# Substitutions in a minibinder against a bacterial histidine phosphatase family protein

The target is a histidine phosphatase family protein from bacteria.

Target sequence: MEHLHPTMIPSLARVPRHVPCVLLTRHSIREQPKNRFAGYDIPLTEEGVELAREWGRNLDRPISALFSSPVGRCIKTAEAMAQGAGVELPILTHGSLVEPGSYVKDLPVAGPYFMKLGPLAFARKHLRNEVRGVLSPKEGALQLIEHMKGGLQQPGSFSVHVTHDTILASFIYFLRSESEIEEPHWPWMMEGAFLWFDCDILHWLWRGETGSLHLDQLA

Starting binder sequence: MSEFERFVSRIARELDPAKVDDRVALRIIRRMKRQLEANGTMAPEDARSLLEGLDAALESIHPAKQFIF

Modelled complex:
């Protein structure tokens, strides 16, 4: 899988198997948007579907739940991953996985800044707490964590959450305390973070690097 | 304060969801778009960003659409 981020498969062996675990991932390869930014109707390419299926096939842990942004390409990514993993599960849509959702609260206010800056510069400015119309990175991360933790029912469960690059970037780079992100930081399509919960400790694995925080720090 | 920032502040005041329902919001957004299209003093890139942001807001009010990247 030359289009899958090279750290994704090696990460599988590093995630503990006896605690609740989440994969929070960007959707797979999509067609080129007609506008400057992707709309809700831009589908995955055939290569994107096969990449998601192949990634699902490589997961070494049974999927217990599938969550997605309500956007069609995210749902299709989750469906393809389920096919590859050999599971038949419903795809449960959730509003925290699309904007407005975990971060954007006042779209008419935040939208112009996003259009002016583009995704990378917007996320950088957001990580610095400099964007109007959004929750802070900390507040948005808490909302997203609450959704993901609430979807884990049992020890050893593994849920997949398919979302968009802006949500994933804002989330993971807040956890990493990294505001000065550049183009190489931007999530690849089909790239994700592994998260796991051990009591009140959230652990994360991103691009081969781990970290943790106590969930009380987000209150 | 730049013309861009002043316009965003106007959006924040006039499109406050606590004060404005979707039908009124649609009317306000359409009026603002016409004003931006007729504006000759704002930098073209800024006007475009405001128009695109207002388009995203319009789409979010329709039941089948959400703000997406």
């Amino acid at each position: 899988m030359e289009h899958l981020h090279p750290t994704m498969i090696p990460s599988l062996a590093r995630v503990p198997r006896h605690v609740p675990c989440v994969l929070l991932t960007r959707h797979s390869i999509r067609e080129q948007p007609k506008n400057r930014f992707a709309g809700y109707d831009i589908p995955l390419t055939e290569e994107g579907v096969e990449l998601a299926r192949e990634w699902g096939r490589n997961l070494d842990r049974p999927i217990s739940a599938l969550f997605s942004s309500p956007v069609g390409r995210c749902i299709k990514t989750a469906e393809a991953m389920a096919q590859g993993a050999g599971v038949e599960l419903p795809i449960l849509t959730h509003g925290s996985l699309v904007e407005p959702g975990s971060y954007v609260k006042d779209l008419p206010v935040a939208g112009p800044y996003f259009m002016k800056l583009g995704p990378l510069a917007f996320a950088r400015k957001h990580l610095r707490n400099e964007v109007r119309g959004v929750l802070s990175p900390k507040e948005g991360a808490l909302q997203l964590i609450e959704h993901m933790k609430g979807g884990l029912q049992q020890p050893g469960s593994f849920s997949v959450h398919v979302t968009h690059d802006t949500i994933l970037a804002s989330f993971i780079y807040f956890l990493r305390s990294e505001s000065e992100i550049e183009e190489p930081h931007w999530p690849w399509m089909m790239e994700g973070a592994f998260l796991w919960f051990d009591c009140d400790i959230l652990h994360w694995l991103w691009r081969g690097e781990t970290g943790s925080l106590h969930l009380d720090q987000l209150a | 304060m730049s013309e861009f920032e002043r316009f965003v502040s106007r959006i924040a005041r006039e499109l406050d969801p606590a004060k404005v329902d979707d039908r009124v919001a649609l009317r306000i957004i359409r009026r603002m778009k016409r004003q931006l299209e007729a504006n000759g003093t704002m930098a073209p890139e800024d006007a475009r960003s405001l128009l695109e942001g207002l388009d995203a807001a319009l789409e979010s009010i329709h039941p089948a659409k959400q703000f997406i990247f």

Every structure and outcome here comes from a computer model's prediction of the interface, not from measurement.

## Trial 1: A12D, I68A

With A12D in helix 1 and I68A in the C-terminal loop, the modelled interface deteriorates sharply against the starting design, which remains the reference (the best design so far).

Binder A12 only grazes target V109 and R132. Aspartate rests against V109 and forms a salt bridge with R132, but also brings its negative charge near target D106. That repulsion may outweigh the new attraction. Binder position 68 has no stable contact either way, although its substitution could still contribute.

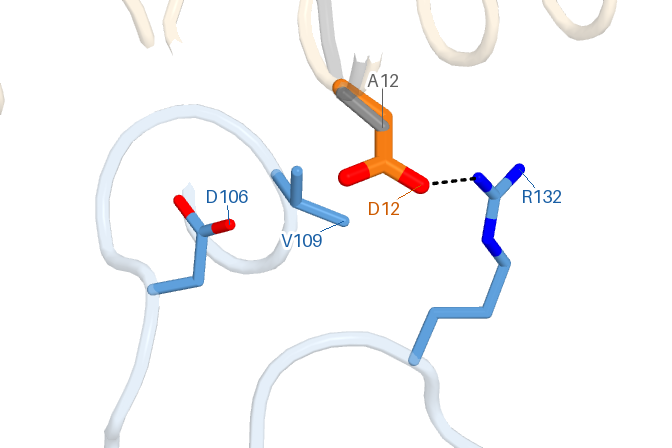
A12D beside target D106, V109 and R132, with the old side chain gray, the new one orange and target residues blue. Here and below, any dashes link polar atoms that lie close in one sampled model; some don't hold up in repeat predictions, and the text doesn't count them.

## Trial 2: F4Q, L50V

F4Q in helix 1 comes with L50V in helix 3, and the modelled interface deteriorates greatly.

In the reference, binder F4 lies against target P112, Y113 and K116, while binder L50 also meets P112. Glutamine replaces a nonpolar ring with a polar amide, and valine has less reach than leucine, so both could loosen the packing on this target helix. The variant cannot be placed reliably, leaving its contacts unknown.

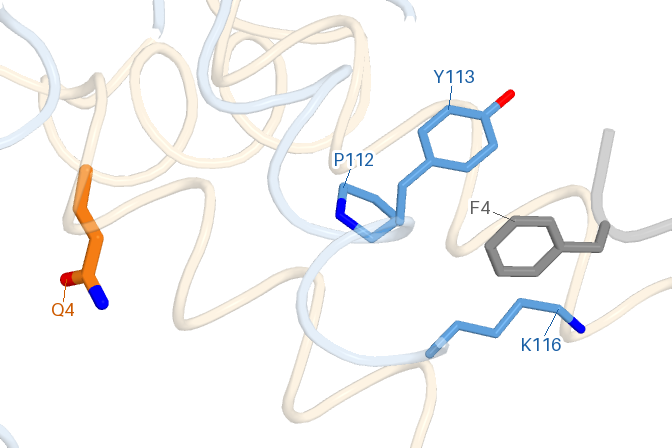
F4Q laid onto the reference pose, near target P112, Y113 and K116.

## Trial 3: I11W, I68L

The modelled interface deteriorates markedly with I11W in helix 1 and I68L in the terminal loop.

Binder I11 normally sits against target P108, whereas binder I68 has no consistent partner. Tryptophan may be too bulky for the space beside the proline, but the variant has no dependable pose in which to check this.

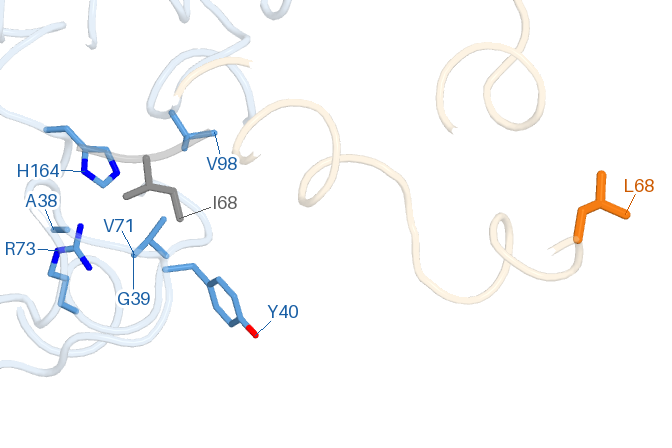
I68L superimposed on the reference pose, with target residues including Y40, V71 and H164.

## Trial 4: E5Q, S49L, A56M

When E5Q in helix 1 joins S49L and A56M in helix 3, the modelled interface deteriorates steeply.

Binder E5 had hydrogen-bonded to target Y113. Binder S49 lay against target M115 and K116, close enough to hydrogen-bond to the K116 backbone, and binder A56 brushed target L107 and M115. Two larger side chains might hold helix 3 away from this surface, though the variant's placement is uncertain.

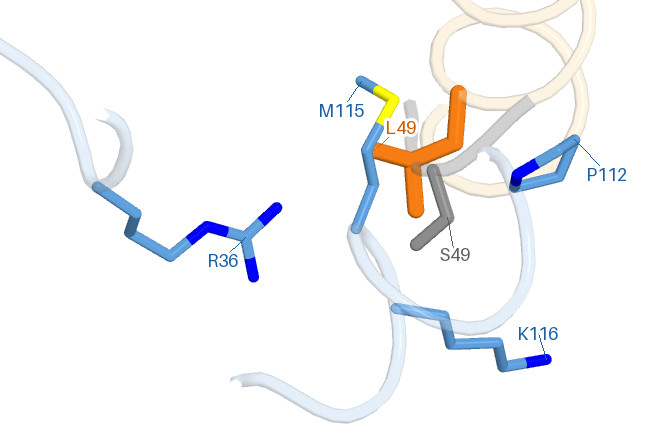
S49L with target R36, P112, M115 and K116.

## Trial 5: S49A, Q66R

This trial pairs S49A in helix 3 with Q66R in the terminal loop, and the modelled interface improves. Both substitutions enter the reference.

Binder A49 gives up serine's hydrogen bond but stays against target M115 and K116, suggesting that a compact side chain matters more here than a hydroxyl. Binder R66 reaches target Y40, where glutamine had no lasting contact, and binder F69 gains packing against target E99. Arginine's long, flat-ended side chain suits an aromatic neighbour, but either substitution could account for the gain.

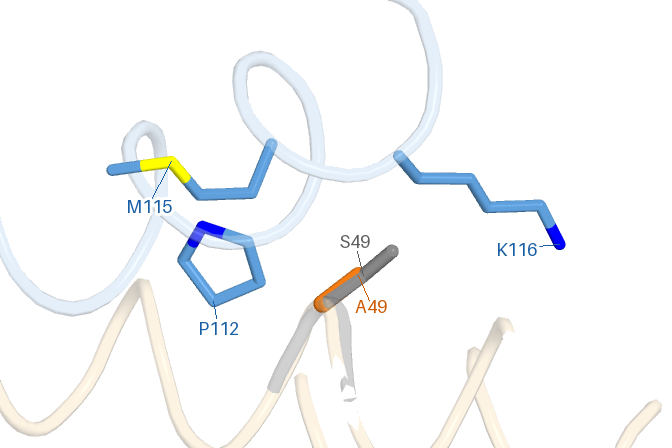
S49A beside target P112, M115 and K116.

## Trial 6: I11F, A12P

After the adjacent helix 1 substitutions I11F and A12P, the modelled interface deteriorates severely.

In the reference, binder I11 touches target P108 and V109, and binder A12 skims target V109 and R132. Proline lacks the backbone NH used in helical hydrogen bonding and may distort helix 1, while phenylalanine may fit poorly in isoleucine's place. No trustworthy pose emerges to separate these possibilities.

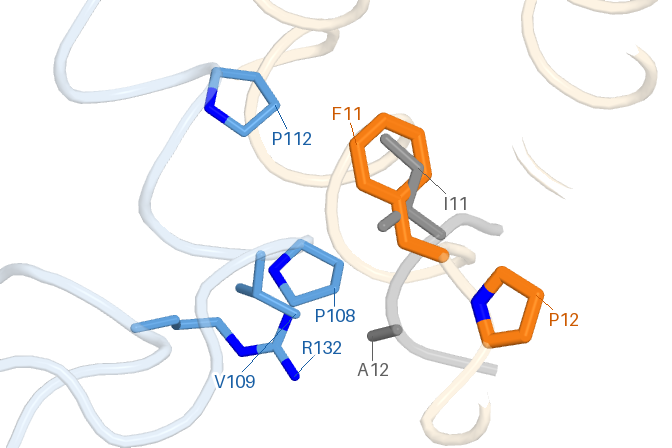
I11F and A12P with target P108, V109, P112 and R132.

## Trial 7: E5D, P63G

With E5D in helix 1 and P63G in the terminal loop, the modelled interface improves, and both are carried forward.

Binder D5 keeps the hydrogen bond to target Y113 without glutamate's packing on that residue. Target V109 now meets binder V8 instead of I11, and binder R66 loses its packing against target Y40. Binder position 63 makes no regular contact before or after. Glycine may free the loop, or the shorter acid may let helix 1 settle, but the contacts alone do not explain the gain.

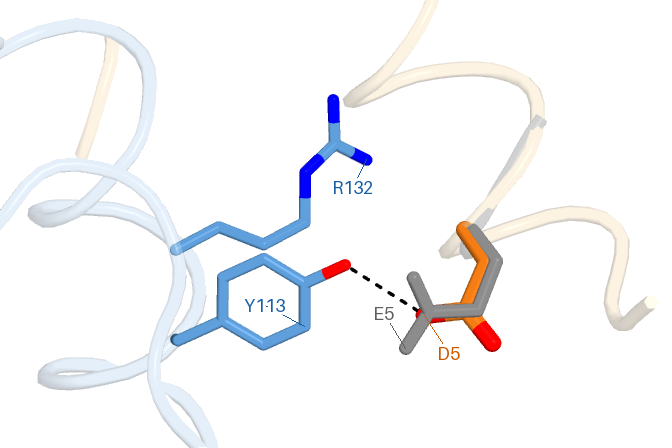
E5D near target Y113 and R132.

## Trial 8: V8K, A49Q, E52R

Combining V8K in helix 1 with A49Q and E52R in helix 3 makes the modelled interface deteriorate sharply.

The variant's pose is unreliable, but the old contacts suggest three problems. Lysine puts a charge where binder V8 nestled against target V109 and Y113. Glutamine adds bulk beside target M115 and K116. Arginine replaces binder E52, the salt-bridge partner of target R36, with a like charge.

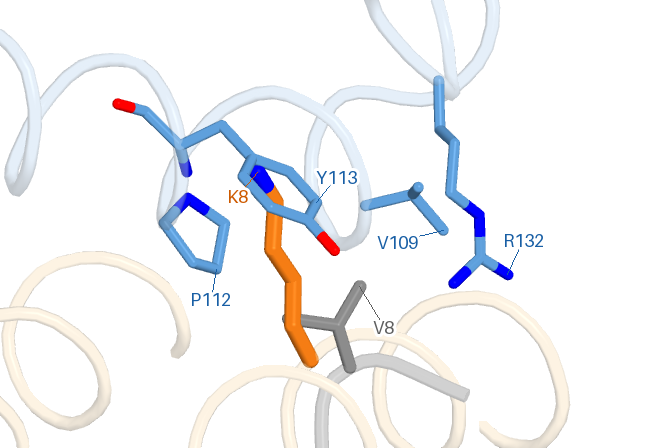
V8K laid onto the reference pose, among target V109, P112, Y113 and R132.

## Trial 9: F4L, K65E

The substitutions are F4L in helix 1 and K65E in the terminal loop; the modelled interface deteriorates greatly.

Leucine is hydrophobic but may not cover target P112, Y113 and K116 as the ring of binder F4 does. Binder K65 leans on target Y40 in the reference, and glutamate may suit that aromatic partner less well. Without a secure placement for the variant, both explanations remain open.

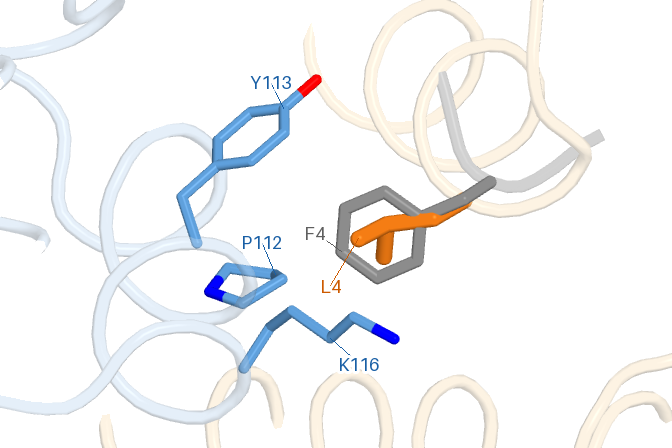
F4L with target P112, Y113 and K116.

## Trial 10: G53M, F69L

The modelled interface deteriorates substantially under G53M in helix 3 and F69L at the C-terminus.

Binder G53 lies just within reach of target G111, P112 and M115. Methionine presses against target L107, G111 and P112, while binder A57 loses target P108, so the added side chain may act as a wedge. Binder L69 retains phenylalanine's contacts with target E99 and F114, although its smaller surface could also be costly.

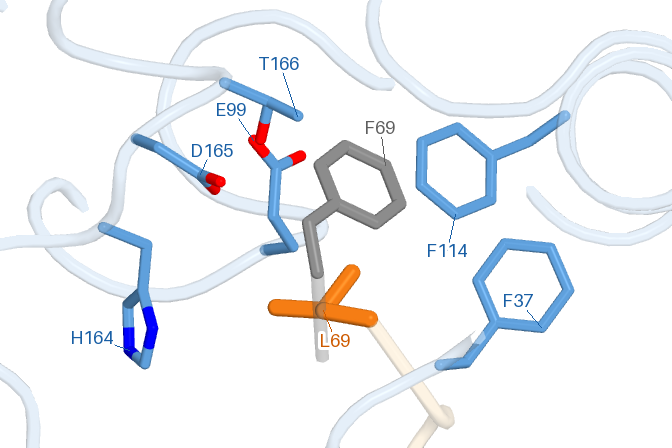
F69L with target residues including E99, F114 and T166.

## Trial 11: D5E, A49L, R66Y

D5E in helix 1, A49L in helix 3 and R66Y in the terminal loop arrive together, and the modelled interface deteriorates markedly.

The new contacts cannot be read with confidence. Glutamate at binder position 5 bonded to target Y113 in earlier references, and binder R66 only brushes target Y40 in the current one. Crowding of target M115 and K116 by leucine is therefore a plausible cause, as in trial 4, though neither trial isolates it.

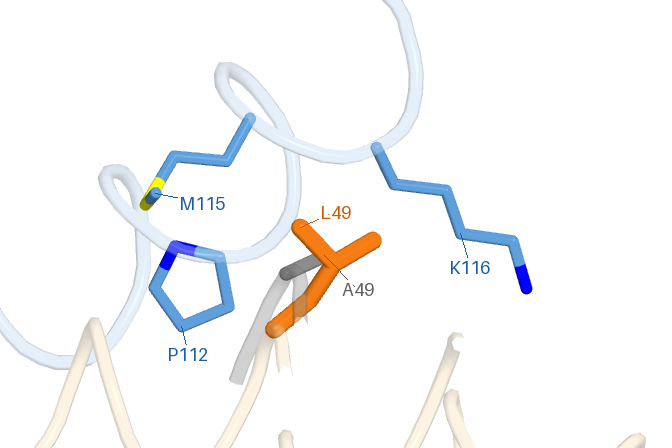
A49L beside target P112, M115 and K116.

## Trial 12: L26A, A56V, I68V

With L26A in helix 2, A56V in helix 3 and I68V in the terminal loop, the modelled interface improves. All three pass into the reference.

Binder V56 sits against target L107, which alanine scarcely reached. Binder I68 had by now settled against target V71 and H164; the shorter valine keeps H164 and meets target G39 and Y40 instead of V71. Both modest size changes plausibly refine the fit. Binder position 26 has no stable target contact in either form, so its role is unclear.

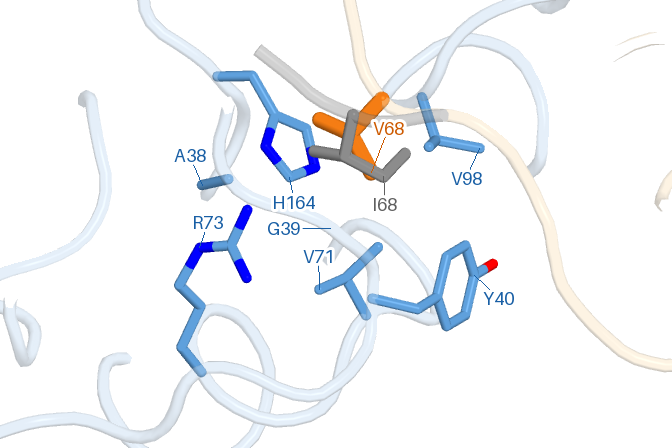
I68V among target residues including G39, Y40, V71 and H164.

## Trial 13: I11M, D46Y, R66W

On adding I11M in helix 1, D46Y in helix 3 and R66W in the terminal loop, the modelled interface deteriorates steeply.

Binder M11 keeps target P108 and adds P112. Binder W66 goes beyond arginine's glancing contact, making a backbone hydrogen bond with target Y40 and touching target E99 and L107. Binder V8 and L15 also gain packing.

However, binder Y46 merely rests on target K116, where aspartate formed a salt bridge. Binder S9 loses its hydrogen bond to target R132, and binder A57 leaves target P108. The extra packing apparently cannot make up for these losses.

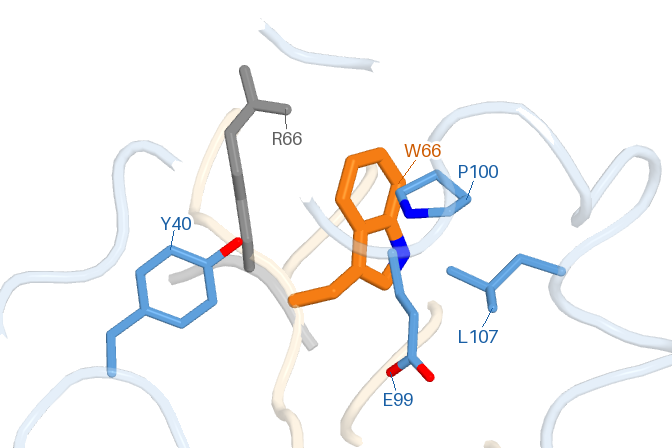
R66W with target Y40, E99, P100 and L107.

## Trial 14: G53F, V68I

G53F in helix 3 accompanies V68I in the terminal loop, and the modelled interface deteriorates severely.

Binder F53 lies against target P108, G111 and P112. As with methionine, binder A57 loses P108. Binder V56 also shifts from target L107 to M115, and binder S9 loses target R132, suggesting that the ring displaces the helices. Binder I68 keeps target G39 and Y40 but trades H164 for V71. Since earlier references carried isoleucine, G53F is the likelier cause.

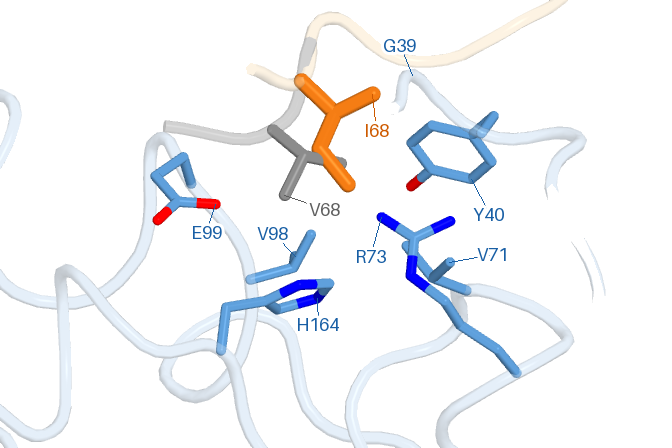
V68I near target residues including G39, Y40, V71 and H164.

## Trial 15: D5F, G53I

With D5F in helix 1 and G53I in helix 3, the modelled interface deteriorates greatly.

Phenylalanine cannot supply binder D5's side-chain hydrogen bond to target Y113, and isoleucine puts branched bulk where binder G53 faced target G111, P112 and M115. The pose is too uncertain to interpret, but crowding would agree with the other substitutions at position 53.

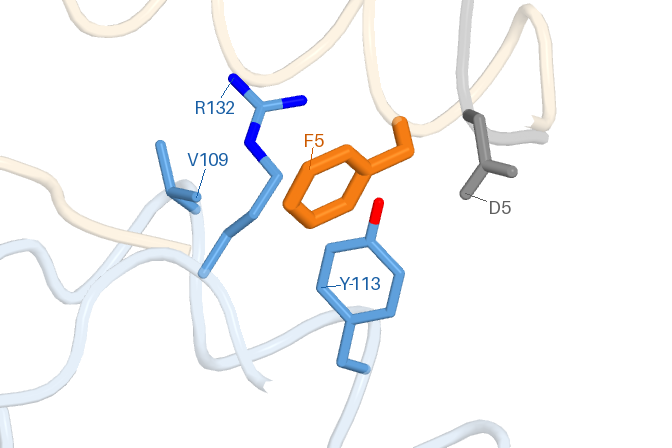
D5F superimposed on the reference pose, beside target V109, Y113 and R132.

## What this target wants from a binder

The best design overall comes from trial 12 and carries E5D, L26A, S49A, A56V, P63G, Q66R and I68V. Its modelled interface improves greatly on the start and is predicted with confidence.

Final binder sequence: MSEFDRFVSRIARELDPAKVDDRVAARIIRRMKRQLEANGTMAPEDARALLEGLDVALESIHGAKRFVF

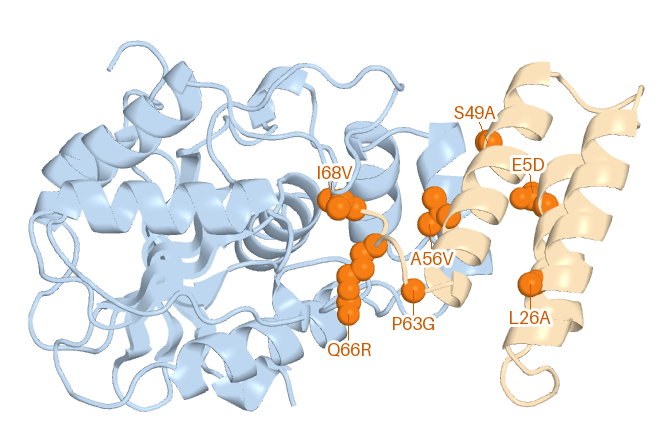
The final complex, with the target pale blue, the binder pale orange and side chains that differ from the start as orange spheres.

The predictions favor nonpolar coverage of the target's helical stretch from L107 to K116. On binder helix 1, that means aromatic F4 against target P112, Y113 and K116, with aliphatic V8 and I11 alongside. On helix 3, binder L50, V56 and A57 meet target P112, L107 and P108, respectively, while positions 49 and 53 stay as small as alanine and glycine.

Around this patch, they favor hydrogen bonds from binder D5 and S9 to target Y113 and R132, and acidic binder D46 and E52 opposite target K116 and R36. The hydrophobic tail extends the interface: binder F67 covers target F114 and M115, and binder V68 meets target G39, Y40 and H164. Binder F69 sits among target E99, V104, L107, F114 and T166, with a backbone hydrogen bond to T166.

The predictions disfavor designs with bulk at binder positions 49 or 53, replacement of F4 or I11, aspartate or proline at 12, lysine at 8, or loss of the acids at 46 and 52. Because every trial combines substitutions, each of these single-position preferences remains an inference.